Side-chain changes in a minibinder against a Spirochaetota inorganic diphosphatase

The binder covers a surface made of several target loops and one short helical stretch, where nonpolar side chains lie among charged ones. The target is an inorganic diphosphatase from Spirochaetota, and the binder is a 66-residue miniprotein that meets it mainly through its second helix. All structures and binding effects here are computational predictions, not experimental measurements.

Target sequence: MTLTVFVEAEAGSRDKGLYDESTLARKGTRRALVPYPYPYGFVLGTPGGDDGECLDCFVITHRRLFAGREYRVEPIGILEMNENGEQDWKLLARLPDEEVPLANPGSAVDALRQDLSAFIHKIFTAYPDVRIEIGSILPATKAEAIVSSRMEAGDSAR

Starting binder sequence: QLFENVEFSSAEEVQKYYEEVRALYEELRRENPGDEEAEAEFTRFLFWLRLYFAYQLEKLKKKQQQ

Backbone model:
């Protein structure tokens, strides 16, 4: 399964671009408390949540991806996450031509979960009334099922 | 990528190499204070390094269980 991710935040940057997810028009910038560990953005064509928001995605790569650009990616997993009791899962993806050193389950997946969890908890310290719950990294087959569900819901909600 | 040709024979060797590479990069990071581009490069590298060595350690554990 190949997807397109629009990158909002570059790895190593504290700056997250704010974009209209339907038009891709830039609306501003938010400065995070710590740098993003991986390129972060949203999956085009997945507006299917209750609020119409696209599925969020970390691209697991050591390459520099630029904010405001689109990249072809493949799902490698999905991070379970709740924000105030609502599901806010984060897709994990790779560049098609880059091998990512992961096996699920495995030590590398556990290290990735720990690093993402640490990042997420740190940036939400700016919002003390928000409760964050981080679960497991589910495998690529589950990630693909979630993406397909989001694309189908988006089509229905036109 | 700069460590793709390194072969490890034990978990202790993996951990030692990881700590040495991390220490080198943290020293280089301290030598470039206030350089946001260098900081971004170090961030990308250090997160990836952690994945790579966690994966290598896992491979060695599986190989030793055979």
């Amino acid at each position: 399964m190949t997807l397109t991710v629009f990158v909002e935040a570059e790895a190593g940057s504290r700056d997250k671009g704010l974009y209209d997810e339907s038009t891709l028009a830039r609306k501003g910038t938010r400065r995070a408390l710590v740098p993003y560990p991986y390129p972060y953005g949203f999956v085009l064509g997945t507006p299917g949540g209750d609020d119409g928001e696209c599925l969020d995605c970390f691209v697991i790569t050591h390459r520099r991806l630029f904010a405001g650009r689109e990249y072809r990616v493949e799902p490698i997993g999905i991070l379970e996450m709740n924000e105030n009791g609502e599901q806010d899962w984060k897709l994990l993806a790779r560049l098609p031509d880059e091998e990512v050193p992961l096996a699920n389950p495995g030590s590398a997946v556990d290290a990735l979960r720990q690093d993402l969890s640490a990042f997420i908890h740190k940036i939400f310290t700016a919002y003390p009334d928000v409760r964050i719950e981080i679960g497991s990294i589910l495998p690529a087959t589950k990630a693909e099922a979630i993406v397909s569900s989001r694309m189908e819901a988006g089509d229905s909600a036109r | 990528q700069l460590f793709e040709n390194v072969e490890f024979s034990s978990a202790e060797e993996v951990q030692k190499y990881y700590e040495e590479v991390r220490a080198l990069y943290e020293e280089l990071r301290r030598e470039n204070p206030g350089d946001e581009e260098a900081e971004a490069e170090f961030t990308r590298f250090l997160f990836w390094l952690r994945l790579y060595f966690a994966y290598q350690l896992e491979k060695l554990k599986k190989k030793q269980q055979q």

Each mutant is made from and compared with the parent, the best design so far. Changed residues always belong to the binder, and target residues are identified as such.

1. Val21→Ile enlarges a first-helix residue that has no steady contact with the target. The mutant ranks about level with the parent and is not kept. Ile21 makes no steady contact either, which probably explains why the extra carbon matters so little.

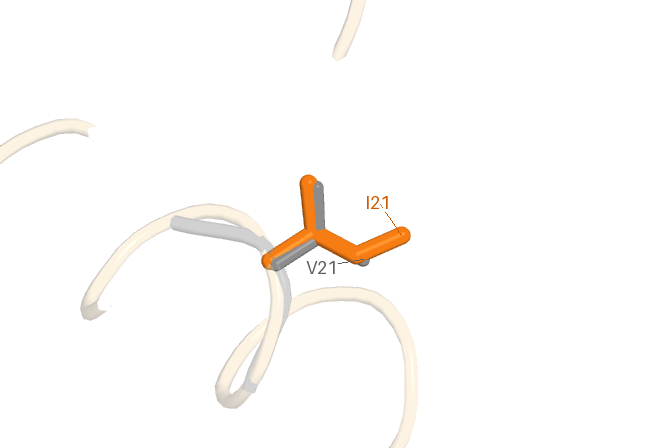
Val21→Ile, with no target residue near enough to draw; close-ups show old side chains in gray, new ones in orange and target residues in blue. Dashes in these pictures mark polar contacts in a single prediction; the description keeps to bonds found in a majority of the models.

2. Ala40→Met + Thr43→Ile + Ala54→Lys alters the second helix, where Ala40 and Thr43 touch target Gly12, and Ala54 meets target Ser107 and Ala108. This mutant ranks higher and becomes the parent. Met40 extends over target Glu10, Gly12 and Ser13, while Ile43 adds target Pro35. Lys54 keeps the old contacts and makes a backbone hydrogen bond to target Ser107, and binder Arg44 bonds to the backbone of target His62. Larger side chains plausibly cover more surface, though no single change can be credited.

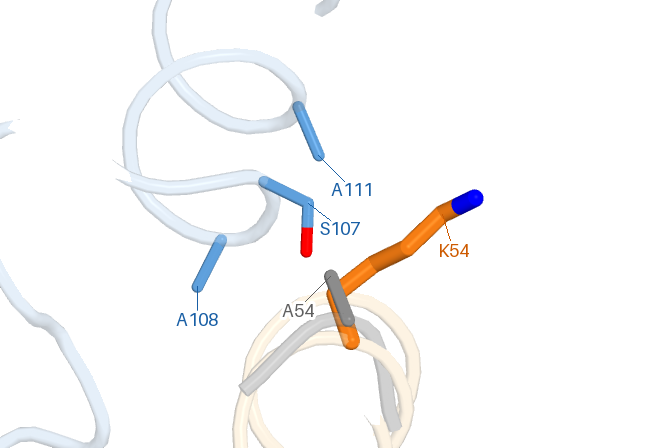
Ala54→Lys beside target Ser107, Ala108 and Ala111.

3. In Gln1→Met + Arg50→Gln + Glu58→Ala, the first residue has no steady contact. Arg50 touches target Ala111, hydrogen-bonds to target Gln114 and forms a salt bridge with target Asp115; Glu58 touches target Gly106 and bonds to the Ser107 backbone. The result ranks far lower. Gln50 only grazes target Asp115, Ala58 lies against target Pro105, and Met1 stays free. Losing a charge pair and hydrogen bonds together is the likely cost.

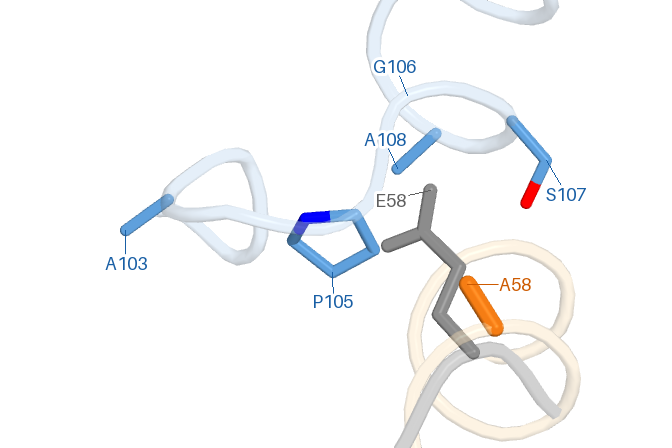
Glu58→Ala near target Pro105, Gly106 and Ser107.

4. Glu37→Gln neutralizes the binder's side of a salt bridge with target Arg64. The ranking is essentially unchanged, and the parent stays. Gln37 hardly reaches that arginine, while binder Phe47 gains a backbone hydrogen bond to target Tyr38. The bridge appears dispensable, perhaps because water competes for these charges.

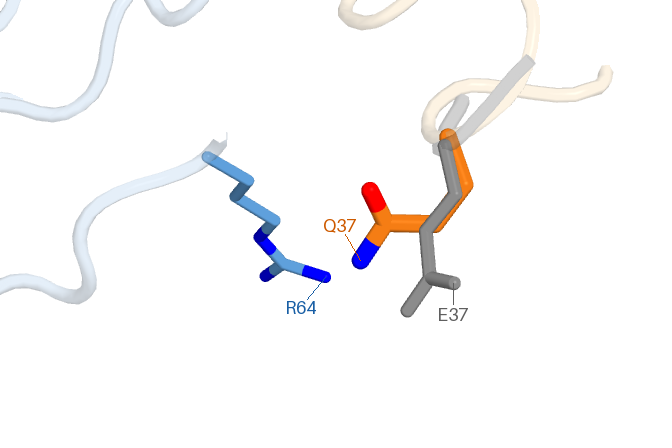
Glu37→Gln beside target Arg64.

5. Glu37→Leu + Arg44→Met + Arg50→His replaces the partners of target Arg64 and Asp115, along with Arg44, which lies against target Ala11 and His62 through Arg64. It ranks far lower, with no reliable binding position predicted. Since mutant 4 tolerates a neutral residue 37, suspicion falls mainly on the two lost arginines.

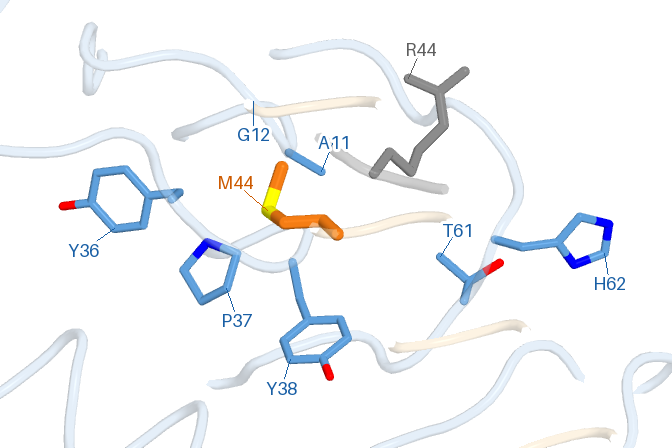
Arg44→Met among target Ala11, Tyr38, Thr61 and His62.

6. Gln1→Met + Met40→Glu + Ile43→Ala changes the free first residue and the pair covering the target's Gly12 loop. The mutant ranks lower, and the binder sits differently. Glu40 hydrogen-bonds to target His62 and pairs with target Arg63, while Ala43 and Met1 merely brush target His62 and Pro101, respectively. The new polar contacts apparently do not make up for the lost nonpolar cover.

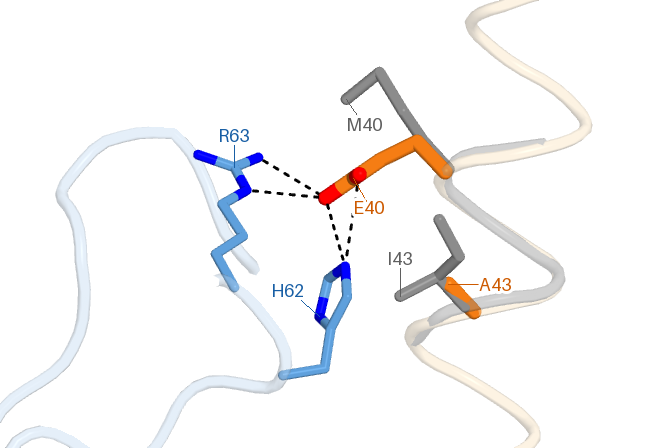
Met40→Glu + Ile43→Ala, with the two binders superimposed, near target His62 and Arg63.

7. Phe47→Leu replaces a ring that rests against target Pro37, Tyr38 and Asp115. This single change ranks far lower and leaves the binder's placement uncertain. Leucine is also hydrophobic, so the site probably needs the size or flat face of the ring, which suits packing against proline and tyrosine.

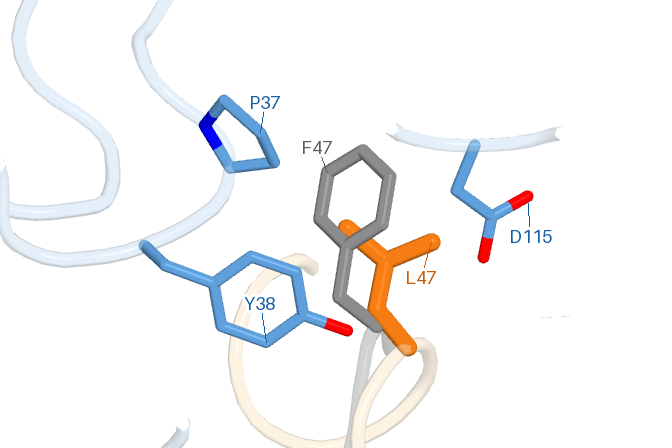
Phe47→Leu beside target Pro37, Tyr38 and Asp115.

8. Trp48→Arg + Arg50→Ala + Lys54→Leu starts from a tryptophan spanning target Ile60 through His62, Glu98, Val100 and Pro101. Arg50 pairs with target Asp115, and Lys54 meets target Ser107 and Ala108. The combination falls far below the parent, and no dependable complex emerges. Putting a charge into a largely nonpolar site while removing a salt bridge offers two possible causes.

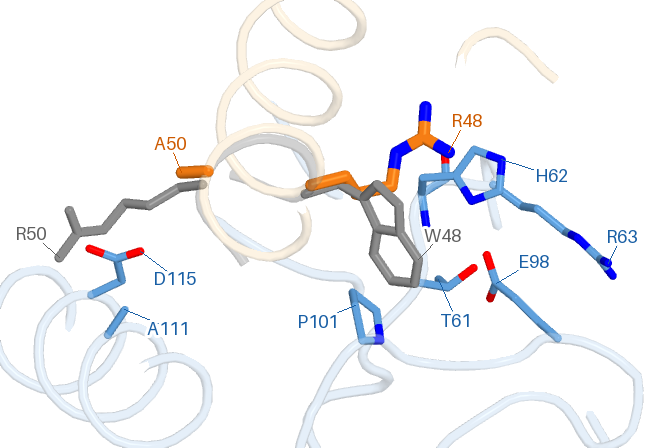
Trp48→Arg + Arg50→Ala, overlaid on the parent complex, with target His62, Pro101 and Asp115.

9. Asn32→His + Glu37→Asp + Trp48→Tyr changes a loop residue without steady contacts, the partner of target Arg64, and that same tryptophan. The mutant ranks higher and is carried forward. Neither His32 nor Asp37 touches the target steadily. Tyr48 retains target Thr61, His62 and Pro101 and hydrogen-bonds to target Glu98, while binder Leu51 trades target Leu102 for Tyr38. A ring with a well-placed hydroxyl is a plausible explanation, but the change is not tested alone.

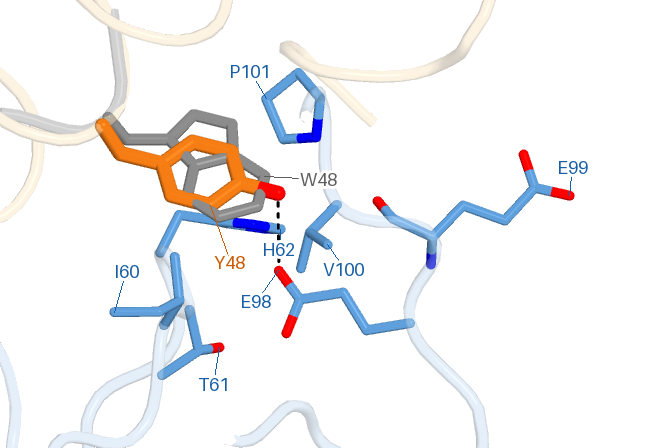
Trp48→Tyr among target Thr61, His62, Glu98 and Pro101.

10. Phe45→Tyr + Leu51→Met + Tyr55→Phe involves residues touching, in order, target His62; target Tyr38, Ala111 and Leu112; and target Pro101 and Leu102. The ranking drops far lower. Tyr45 keeps its contact, but Met51 shifts toward target Ile60 and Val100, and Phe55 exchanges target Leu102 for Glu99. Binder Arg44, Tyr48 and Arg50 each lose a contact, suggesting that even conservative replacements can unsettle the helix's fit.

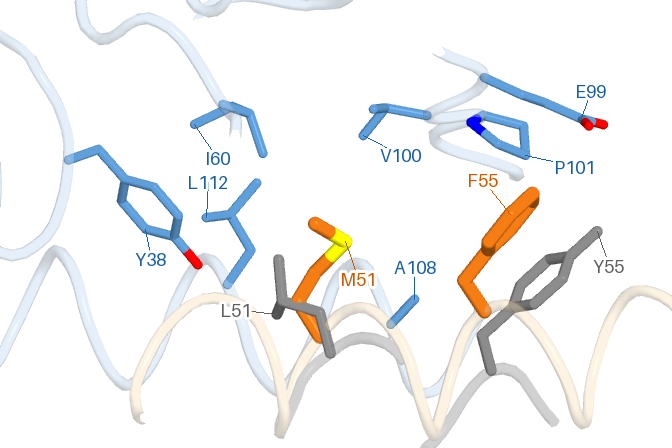
Leu51→Met + Tyr55→Phe near target Tyr38, Val100, Pro101 and Leu112.

11. Phe45→Met replaces a ring lying against target His62. Ranking higher, this mutant becomes the parent. Met45 touches the same histidine, while binder Asp37 gains a salt bridge to target Arg64, and binder Met40 and Arg50 add packing against target Glu10 and Asp115. The flexible side chain may let the helix settle more closely.

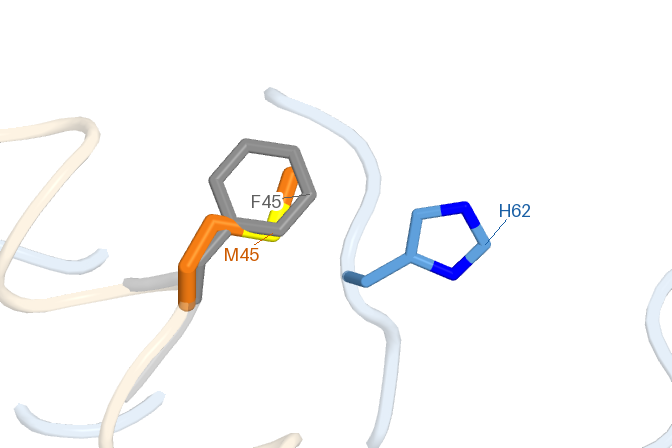
Phe45→Met beside target His62.

12. Glu36→Arg + Lys54→Ala + Lys63→Ala changes two residues without steady contacts and the lysine next to target Ser107 and Ala108. The mutant ranks lower. Arg36 gains a hydrogen bond to target Ser13 and a salt bridge to target Asp15, Ala54 keeps both neighbors, and Ala63 stays free. However, binder Tyr48 and Arg50 lose their hydrogen bonds to target Glu98 and Gln114, which may outweigh the gains.

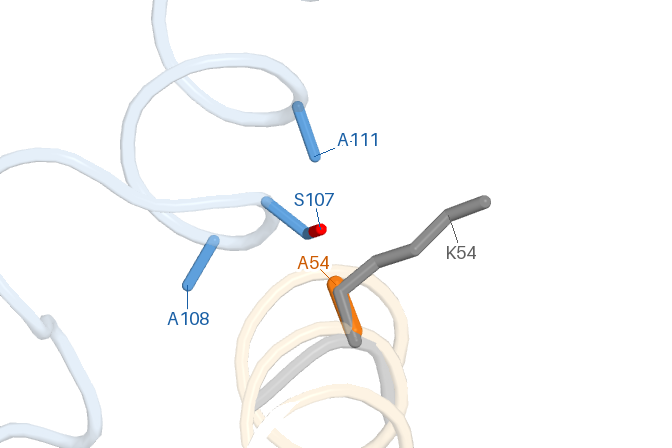
Lys54→Ala beside target Ser107, Ala108 and Ala111.

13. Met40→Gln + Met45→His + Tyr55→Met alters contacts with the target's Gly12 loop, His62, and Pro101 and Leu102, respectively. Its rank is far lower. Gln40 hydrogen-bonds to target Glu10 and the Ala11 backbone, and Met55 adds target Val100. His45 scarcely meets target His62, however; binder Arg44 and Tyr48 lose packing, and the Asp37 salt bridge disappears. Looser packing around the target histidine may be responsible.

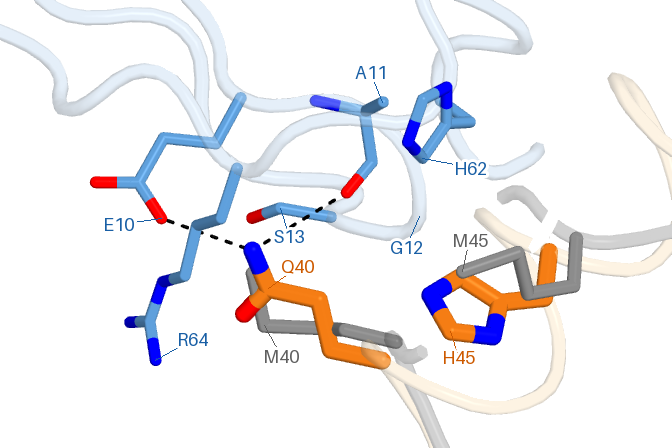
Met40→Gln + Met45→His near target Glu10, Ala11, Gly12 and His62.

14. Ile43→Met + Tyr48→Asn + Arg50→Tyr replaces the residues contacting target Gly12 and Pro35, the target's Glu98 and Pro101 region, and target Gln114 and Asp115. The mutant ranks far lower and cannot be placed with confidence. Asparagine is probably too short to stand in for the ring, and tyrosine cannot supply arginine's charge.

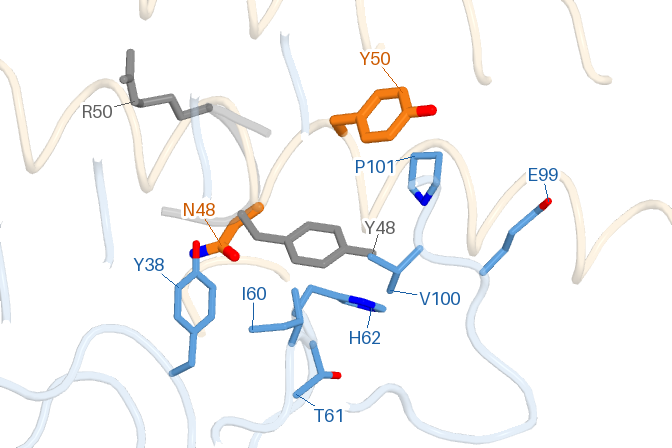
Tyr48→Asn + Arg50→Tyr near target Tyr38, Thr61, His62 and Pro101.

15. In Asn5→Leu + Lys54→Ala + Lys61→Arg, Asn5 grazes target Glu99, Lys54 meets target Ser107 and Ala108, and Lys61 has no steady contact. The design ranks lower. Leu5 makes no steady contact, Arg61 brushes target Ser107, and Ala54 keeps both neighbors. These contacts do not explain the decline, though the change shared with mutant 12 hints that lysine is preferable at 54.

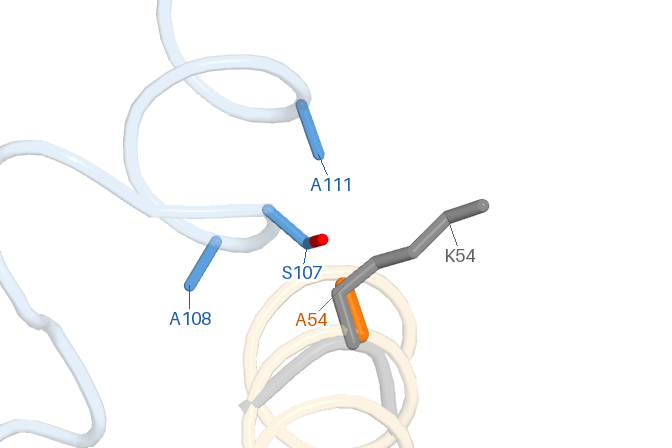
Lys54→Ala with target Ser107, Ala108 and Ala111.

16. Arg44→Met + Phe47→Gly + Tyr55→Phe changes the hydrogen-bond partner of the target's His62 backbone, the ring against target Pro37 and Tyr38, and the ring against target Pro101 and Leu102. It ranks far lower, without a trustworthy binding arrangement. Given mutant 7, losing Phe47 could suffice, and glycine also tends to destabilize helices.

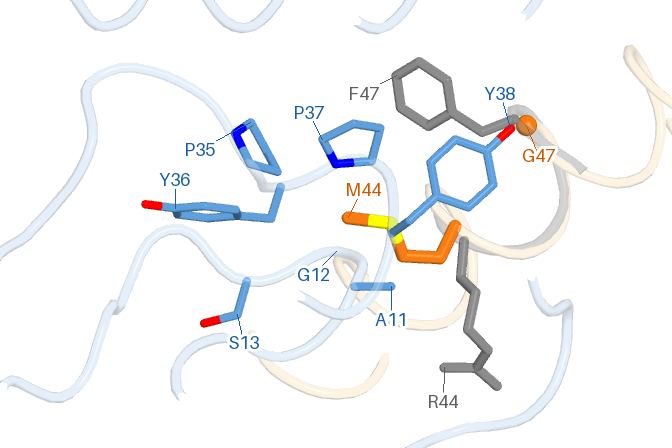
Arg44→Met + Phe47→Gly, overlaid on the parent complex, near target Ala11, Pro37 and Tyr38.

17. Tyr48→Gln + Arg50→Ala + Lys54→Arg alters the partners of target Glu98, Asp115 and Ser107, respectively. The mutant ranks far lower, and its position on the target is unresolved. Removing both the ring and the salt bridge probably dominates, so little can be concluded about Arg54.

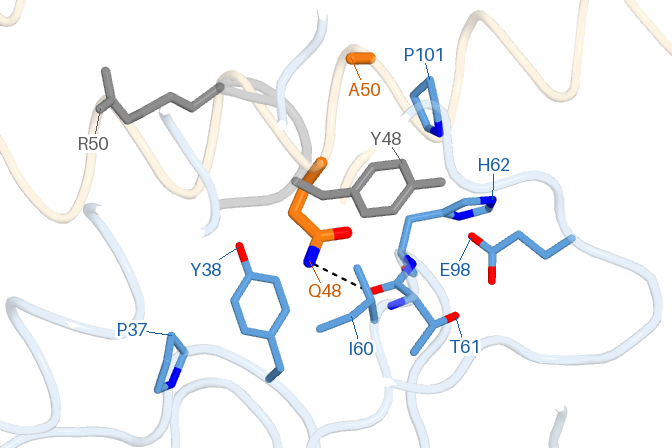
Tyr48→Gln + Arg50→Ala near target Tyr38, His62, Glu98 and Pro101.

The best design is mutant 11, which ranks far higher than the start and has a confidently predicted interface. It carries Asn32→His + Glu37→Asp + Ala40→Met + Thr43→Ile + Phe45→Met + Trp48→Tyr + Ala54→Lys.

Final binder sequence: QLFENVEFSSAEEVQKYYEEVRALYEELRREHPGDEDAEMEFIRMLFYLRLYFKYQLEKLKKKQQQ

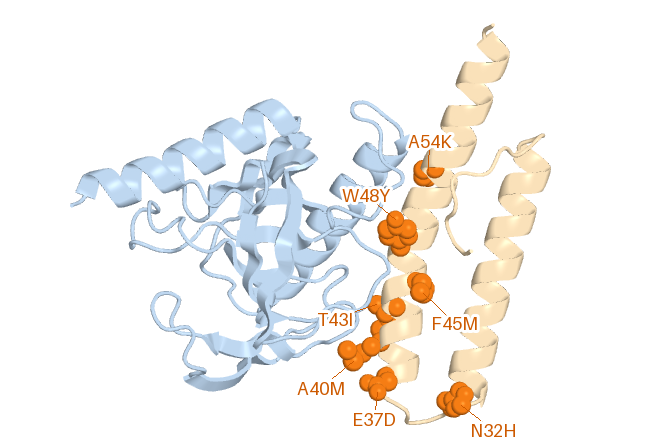
The final complex, with the target pale blue, the binder pale orange and side chains differing from the start as orange spheres.

The predictions favor a binder helix with an aromatic core: Phe47 against target Pro37 and Tyr38, and Tyr48 against target His62 and Pro101, with its hydroxyl available to Glu98. Around these, they favor nonpolar Met40 and Ile43 over the target's Gly12 loop, flexible Met45 at target His62, Leu51 near target Leu112, and Tyr55 at target Pro101 and Leu102. The preferred polar partners are Arg44 at the target's His62 backbone, Arg50 at target Gln114 and Asp115, and Lys54 and Glu58 near target Ser107, whereas the charge at binder position 37 appears optional.

Only the preferences at 45 and 47 rest on single changes; the others are inferred from combinations. Every mutant that replaces Arg44, Arg50 or Tyr55, or removes the ring at 47 or 48, ranks far lower. The predictions therefore argue against those losses, and against trading established packing for new polar contacts at the edge of the site.